Side-chain replacements in a minibinder against an Apioideae ADP-ribosyl cyclase

The target is an ADP-ribosyl cyclase/cyclic ADP-ribose hydrolase from the plant subfamily Apioideae, or possibly one domain of it. Its site consists of an exposed strand with neighbouring helices and loops.

Target sequence: MANETSFCHVFLSFRGETRDKFACFLYEALKSQGFVAFMDKSDIRIGDEVDLTIKEGIKNSMSAMIIFSQNYAYSTWCLDELVLILKRKKNSRYFIIPIFYEVTIYSLGNYGLALEKHRARHSDKVQKWREALVEVGNILGDHVEGLQSTFIQNVVKLFREKLAAKFPECRLPIPKPLHLQTRDKVVVYTANVTHGRFANTLIRGLLINNRNVAIEERNC

Starting 64-residue binder: MTETVEVKIINENGESYSFIATASVDPDEGSVTLINEELGILIELKQRKDGKVEVKKKQIPLKQ

Predicted starting complex, target first:
Amino acid sequence: MANETSFCHVFLSFRGETRDKFACFLYEALKSQGFVAFMDKSDIRIGDEVDLTIKEGIKNSMSAMIIFSQNYAYSTWCLDELVLILKRKKNSRYFIIPIFYEVTIYSLGNYGLALEKHRARHSDKVQKWREALVEVGNILGDHVEGLQSTFIQNVVKLFREKLAAKFPECRLPIPKPLHLQTRDKVVVYTANVTHGRFANTLIRGLLINNRNVAIEERNC
Amino acid sequence: MTETVEVKIINENGESYSFIATASVDPDEGSVTLINEELGILIELKQRKDGKVEVKKKQIPLKQ
């Protein structure tokens, strides 16, 4: 399928440190509402350039969500993605939703240390990356606070509203009504299964005594 | 005590539907409540005295 391009409503840009704790839950929330989201499933990158799959994912998206975290700017791949996303935004309808995971907008100033580290090997790109960080800093974003699941649901609601406003001709997906049956199996995926009272109670009560319930760690 | 989880529902035909939820654990009652208020979903998992897990699934009115 060398020439086929994949449409998506939103491209997710994030550092792997947030994958299991936040980005995967955001991805599943978008999918559960019928949205097509792009999330690169690889945590390992080789080489100095963003690969073709990422470039096509951004090109074919209508928007991006950028999950800033403590080490976002230490990834040259994330910085290259940011530059491509901002270039894509120069289209008047493309929009960006910045999300601050365990950092604040003021933490963008701390990314200067990451840029200085990159100067030794990527001196020709550092100014471009700095300009991208300044530009994205002018876009209103939200900090992850309170109950994470509530925050994610609110972001998806905001996303739906922005998509409708920017692309009024698009028919937005309508979630399928869920009719729960007693015999339906319930599988619960959690990031914190290995230790703690919560995980032990959930595993013991659900797995040992009920064939219709399972608990698994997330591995995406 | 709460955390974010992904919940996957699988019907008898193997078809599945996923959503995120807030999991609230009550270790004294031996129960877990999974809530997604935007989808109007409440699932209560409670361990009975005989050791079996009772599963109660409800749909609640959606928020306005």
């Amino acid at each position: 399928m060398a020439n086929e391009t994949s449409f998506c409503h939103v491209f997710l840009s994030f550092r792997g440190e947030t994958r299991d704790k936040f980005a995967c839950f955001l991805y599943e929330a978008l999918k559960s509402q019928g949205f097509v989201a792009f999330m690169d499933k690889s945590d390992i990158r080789i080489g100095d350039e963003v690969d073709l799959t990422i470039k096509e994912g951004i090109k074919n998206s209508m928007s991006a969500m950028i999950i800033f975290s403590q080490n976002y700017a230490y990834s040259t791949w994330c910085l290259d993605e940011l530059v491509l996303i901002l270039k894509r935004k120069k289209n008047s309808r493309y929009f960006i939703i910045p999300i601050f995971y365990e950092v604040t907008i003021y933490s963008l100033g701390n990314y200067g240390l990451a840029l200085e580290k990159h100067r030794a090997r990527h001196s020709d790109k550092v100014q471009k990356w700095r300009e991208a960080l300044v530009e994205v800093g002018n876009i209103l974003g939200d900090h992850v606070e309170g109950l994470q699941s509530t925050f994610i649901q609110n972001v998806v609601k905001l996303f739906r509203e922005k998509l409708a406003a920017k692309f009024p001709e698009c028919r937005l997906p309508i979630p399928k009504p869920l009719h729960l049956q007693t015999r339906d199996k319930v599988v619960v995926y959690t990031a914190n299964v290995t230790h703690g009272r919560f995980a032990n109670t959930l595993i013991r009560g659900l797995l040992i005594n009920n064939r219709n319930v399972a608990i698994e760690e997330r591995n995406c | 005590m709460t955390e974010t989880v992904e919940v996957k529902i699988i019907n008898e035909n193997g078809e599945s539907y996923s959503f995120i939820a807030t999991a609230s654990v009550d270790p004294d009652e031996g129960s877990v409540t999974l809530i997604n208020e935007e989808l109007g979903i409440l699932i209560e998992l409670k361990q009975r005295k005989d050791g079996k897990v009772e599963v109660k699934k409800k749909q609640i009115p959606l928020k306005q």

All structures and binding effects described here are computed, not measured. Each mutant is made from the best design so far. Replaced residues belong to the binder, and the residues they contact belong to the target.

The first mutant combines Ile9Leu and Leu39Asp. Ile9, in the binder's first strand, rests against Leu180, Asp184 and Val186, while loop residue Leu39 grazes Gln33. This variant is predicted to bind far worse and is dropped. It cannot be placed reliably on the target, so no contacts explain the loss.

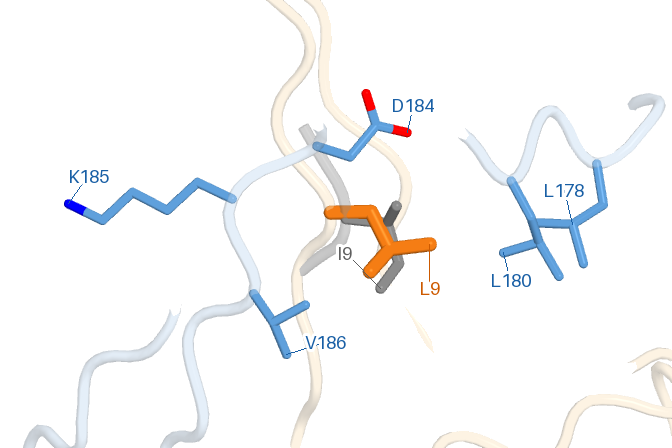
Ile9Leu near target Leu180, Asp184 and Val186, with the old side chain gray, the new one orange and target residues blue. Each close-up shows one of several predicted models, with close polar atoms joined by dashes; the text goes by what most predictions agree on, which may be fewer bonds.

Glu12Asp shortens a loop residue that forms a salt bridge with Arg183, and Ile43Ala trims a fourth-strand residue lightly touching Leu180. Relative to the starting design, the pair lowers predicted affinity and is not kept. The binding arrangement is uncertain, leaving the cause unresolved.

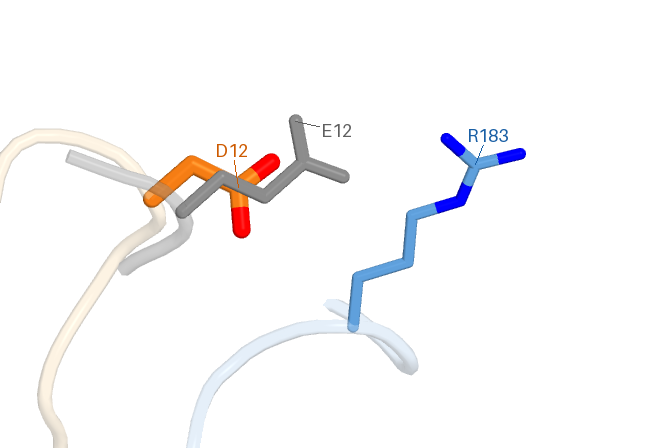
Glu12Asp beside target Arg183.

Thr2Met is paired with Ile20Met. Thr2 only brushes Leu147, whereas Ile20, in the second strand, sits among Phe25, Ala29, Ser149 and Ile152. The complex is expected to form far less readily, and both are discarded. No dependable structure emerges, so a poor fit of the longer, flexible methionine at position 20 is only conjecture.

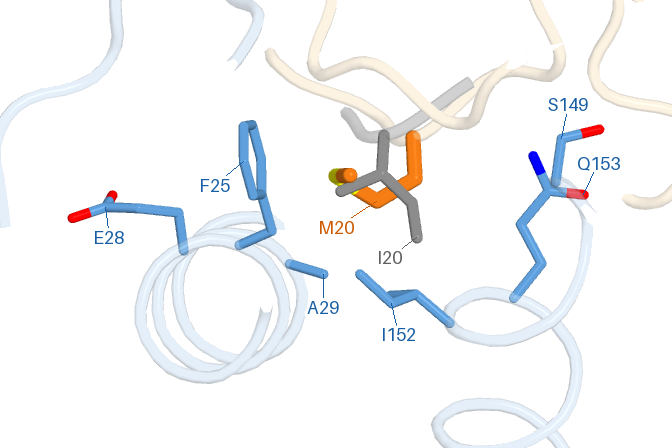
Ile20Met among target Phe25, Ala29, Ser149 and Ile152.

Glu3Ile and Val5Ala alter the first strand, where Glu3 lies against Phe198 and Val5 against Val188 and Thr190. This form is modelled to grip the target less tightly and is set aside. Ile3 meets Thr190, Ala5 makes only glancing contacts, and binder Thr4 loses its hydrogen bond to Ser149. Reduced hydrophobic packing at position 5 may contribute, although the replacements are not separated.

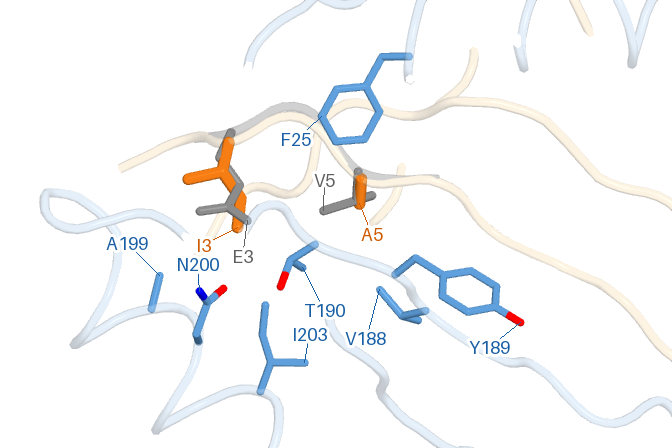
Val5Ala and Glu3Ile near target Val188, Tyr189 and Thr190.

Asn11Arg lengthens a first-strand residue that scarcely reaches Asp184. The variant is predicted to bind better and becomes the best design so far. Arg11 forms a salt bridge with Asp184, lies along Gln181 and hydrogen-bonds to the His179 backbone. Its reach and positive charge probably suit this acidic spot on the target loop.

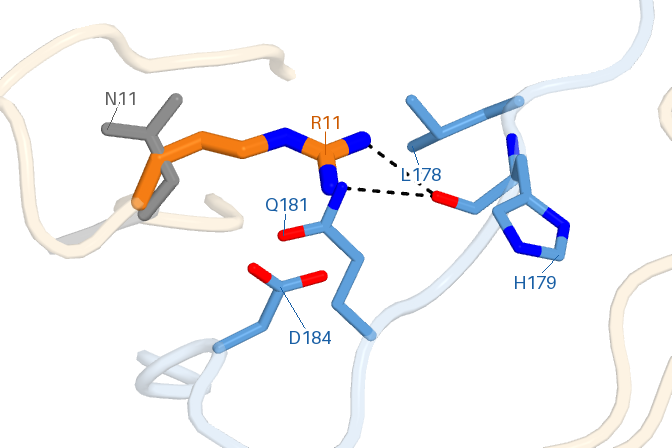
Asn11Arg with target His179, Gln181 and Asp184.

Glu3Tyr and Glu38Phe replace glutamates that touch Phe198 and, from a binder loop, Gln153, respectively. Against the best design so far, they raise computed affinity, and both are carried forward. Tyr3 stays on Phe198, while Phe38 covers Thr150 as well as Gln153. Aromatic rings plausibly offer broader packing surfaces, but neither replacement can be credited alone.

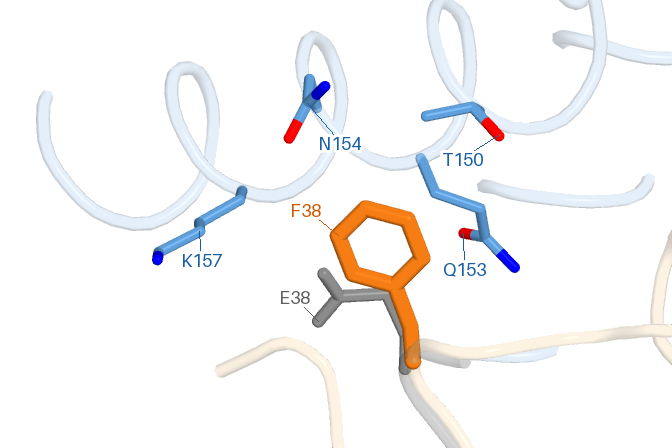
Glu38Phe beside target Thr150 and Gln153.

Tyr3His and Phe38Trp exchange those same rings, the first on Phe198 and the second on Thr150 and Gln153. With these replacements, the complex is expected to form less readily, so Tyr3 and Phe38 stay. His3 still meets Phe198, but Trp38 loses Thr150. Histidine may be too polar, or tryptophan too bulky to lie in the same way.

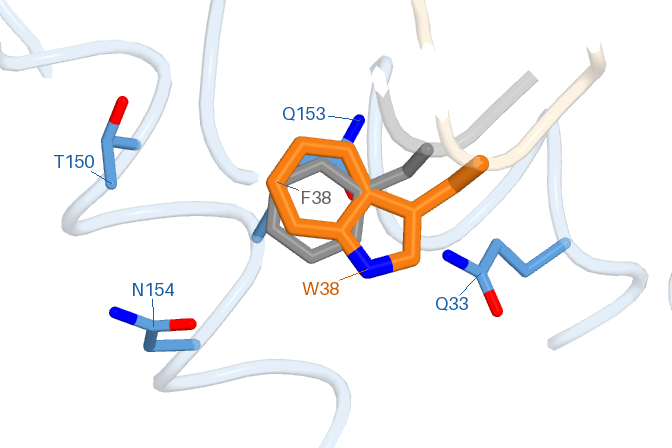
Phe38Trp near target Thr150 and Gln153.

Ala21Ser and Gln59Ser change two marginal contacts, Ala21 with Ser149 and fifth-strand Gln59 with Leu178, His179 and Leu180. The mutant's predicted grip is weaker, and it is rejected. Ser21 still skims Ser149, while Ser59 makes no lasting contact, perhaps because it is too short to reach the target loop.

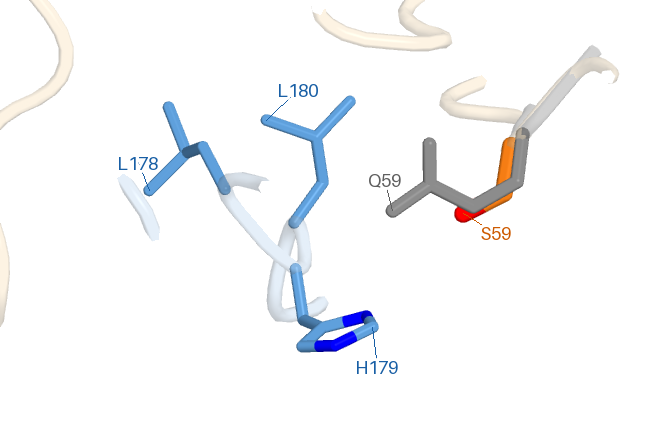
Gln59Ser near target Leu178, His179 and Leu180.

Gln59Leu alone changes the residue brushing Leu178, His179 and Leu180. This variant is computed to bind worse, and Gln59 remains. Like serine, leucine makes no steady contact, suggesting that glutamine's combination of length and a polar tip is useful here.

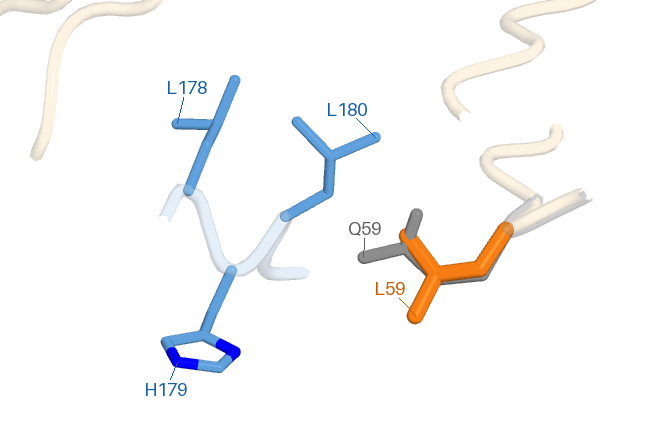
Gln59Leu near target Leu178, His179 and Leu180.

Met1Glu comes with Ile20Val. Met1 has no stable partner in the current design, while Ile20 contacts Phe25, Ala29, Ser149, Ile152 and Gln153. Predicted affinity falls far below that of the best design so far, which stands. Glu1 is also unengaged, and Val20 retains only Ala29 and Ser149. The smaller valine probably underfills this patch between helices, although an effect of Glu1 is not excluded.

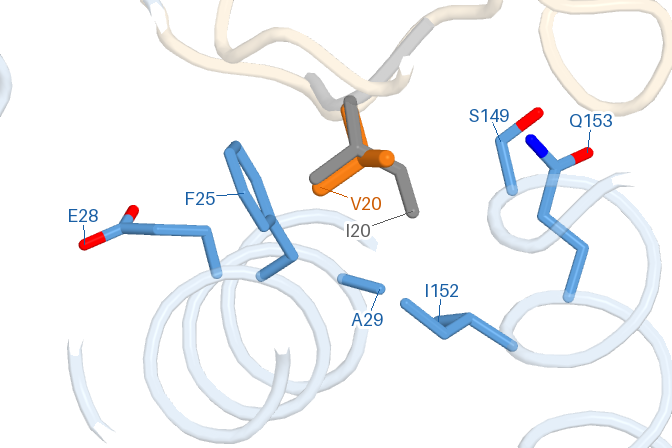
Ile20Val among target Phe25, Ala29, Ser149, Ile152 and Gln153.

Glu6Trp replaces a first-strand residue with mixed surroundings: it lies against Tyr189 and forms a salt bridge with Arg218, but is close to the like charge of Glu28. The complex is expected to form far less readily, and the mutant is dropped. Trp6 keeps the backbone hydrogen bond to Tyr189 and touches Phe25, Glu28, Tyr189 and Arg218, while binder Ile20 loses Gln153. The large ring may disturb nearby packing without making up for the salt bridge.

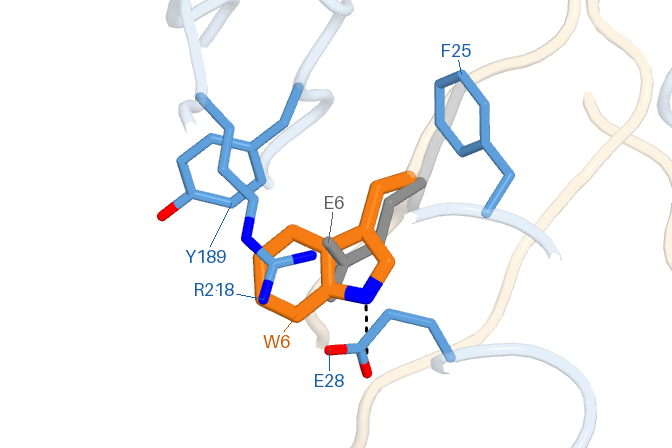
Glu6Trp among target Phe25, Glu28, Tyr189 and Arg218.

Glu12Tyr puts a neutral ring in place of the acid paired with Arg183. This form is predicted to hold the target less tightly and is not retained. Tyr12 still lies against Arg183 but cannot form the salt bridge, implying that charge matters beyond simple contact.

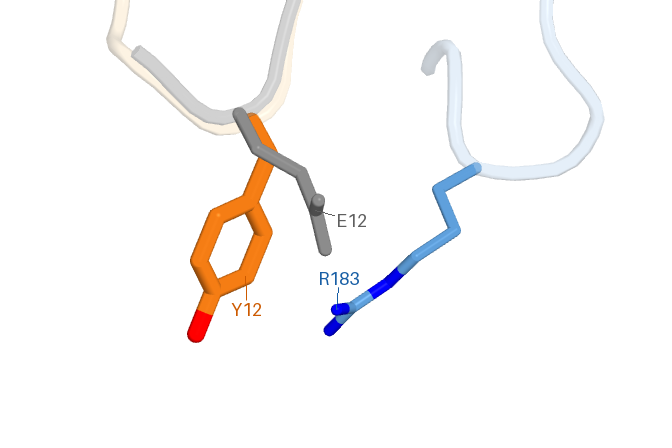
Glu12Tyr beside target Arg183.

Val25Phe enlarges a second-strand residue resting on Phe198. Predicted binding is about the same, and Val25 stays. Phe25 leans on Leu202 instead, apparently trading one hydrophobic contact on that helix for a comparable one.

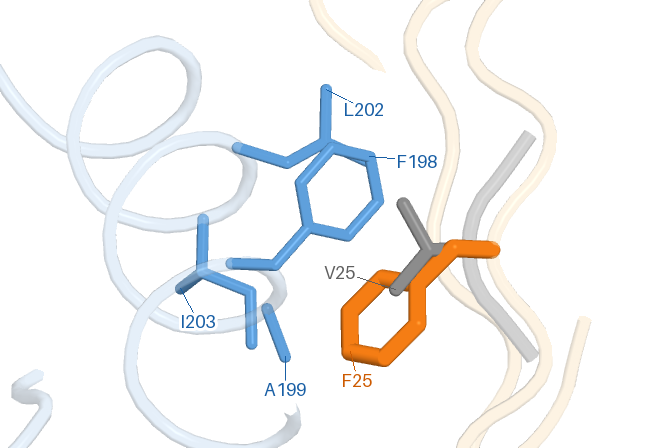
Val25Phe near target Phe198 and Leu202.

Val7Gln and Glu12Arg change a first-strand residue grazing Val186 and Val187 and the salt-bridge partner of Arg183. Compared with the best design so far, they sharply lower computed affinity and are discarded. The binder shifts on the target, Gln7 only skims Val187, and Arg12 sits close to the equally positive Arg183. Repulsion is a likely contributor, though the polar Gln7 may share responsibility.

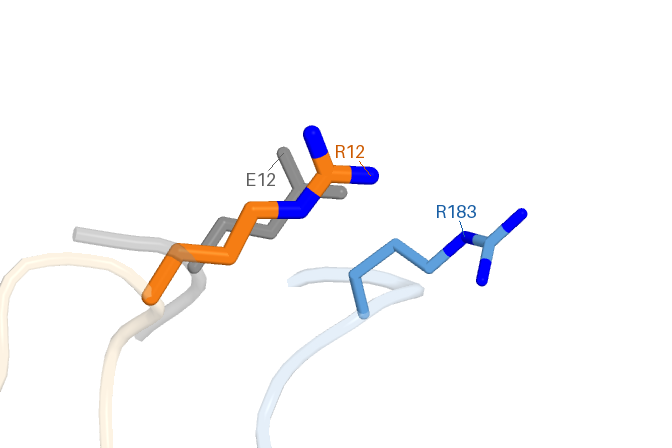
Glu12Arg beside target Arg183.

Val5Arg and Lys8Tyr both face the target strand, where Val5 touches Val188, and Lys8 lies on Tyr189 and pairs its backbone with Val187. The complex is expected to form much less readily, so neither is kept. Tyr8 preserves the lysine's contacts, and Arg5 adds a hydrogen bond to Asn200, but binder Tyr3 and Val25 both lose Phe198. Accommodating a long, charged side chain at position 5 may disrupt this hydrophobic cluster, although Tyr8 is not tested separately.

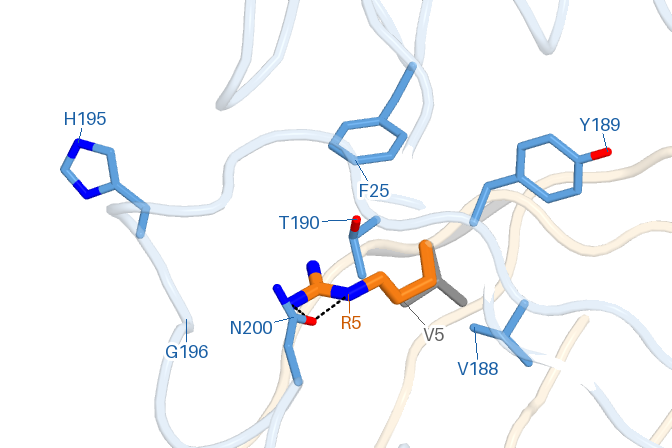
Val5Arg near target Val188 and Asn200.

Glu6Leu is combined with Tyr17Gln. Glu6 sits among Glu28, Tyr189 and Arg218, and Tyr17, in the second strand, rests on Leu178. This form is modelled to grip the target more tightly, and both replacements are kept. Leu6 contacts the same residues and retains the backbone bond to Tyr189, while Gln17 keeps Leu178 and adds a hydrogen bond to the Lys176 backbone. Leucine gives up the salt bridge but may relieve repulsion from Glu28 without tryptophan's bulk. Either replacement could account for the gain.

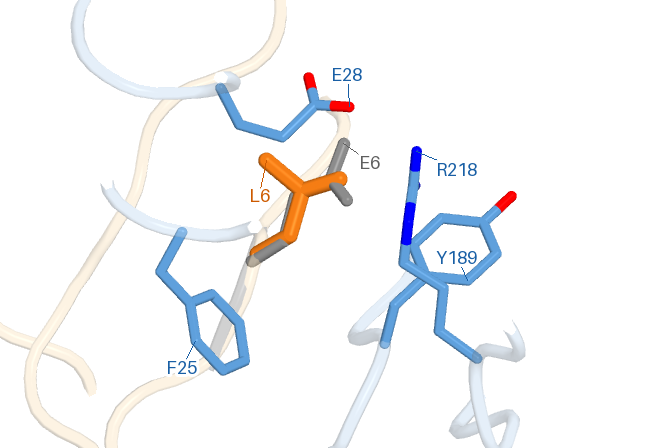
Glu6Leu among target Glu28, Tyr189 and Arg218.

The best design overall carries Glu3Tyr, Glu6Leu, Asn11Arg, Tyr17Gln and Glu38Phe. It is predicted to bind far better than the starting design, and its interface is modelled with confidence.

Final binder sequence: MTYTVLVKIIRENGESQSFIATASVDPDEGSVTLINEFLGILIELKQRKDGKVEVKKKQIPLKQ

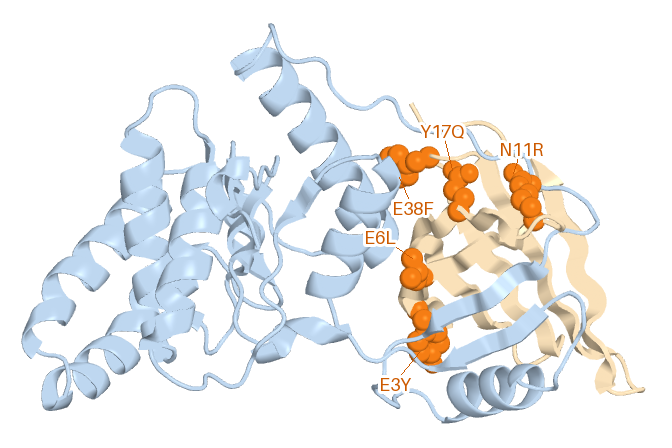
The final complex, with the target pale blue, the binder pale orange and side chains that differ from the start as orange spheres.

The predictions favor a binder whose first strand pairs, through the backbone at positions 6, 8 and 10, with target Tyr189, Val187 and Lys185. Around this pairing they favor branched hydrophobic side chains: Val5 against Val188, Ile9 against Leu180 and Val186, and Ile20 between the helices bearing Phe25 and Ile152. Single replacements give the clearest support to binder Arg11 opposite Asp184, Glu12 opposite Arg183, and Gln59 beside the target loop. Binder Tyr3, which finally rests on Ala199, is supported only together with Phe38, as is Leu6 with Gln17. Position 25 accepts valine or phenylalanine.

The predictions disfavor tryptophan at binder position 6, loss of the negative charge at 12, and serine or leucine at 59. Less directly, paired replacements argue against alanine or arginine at 5 and against reshaping the isoleucines at 9 and 20. Matching size and charge to each patch of this target appears to matter more than simply adding contacts.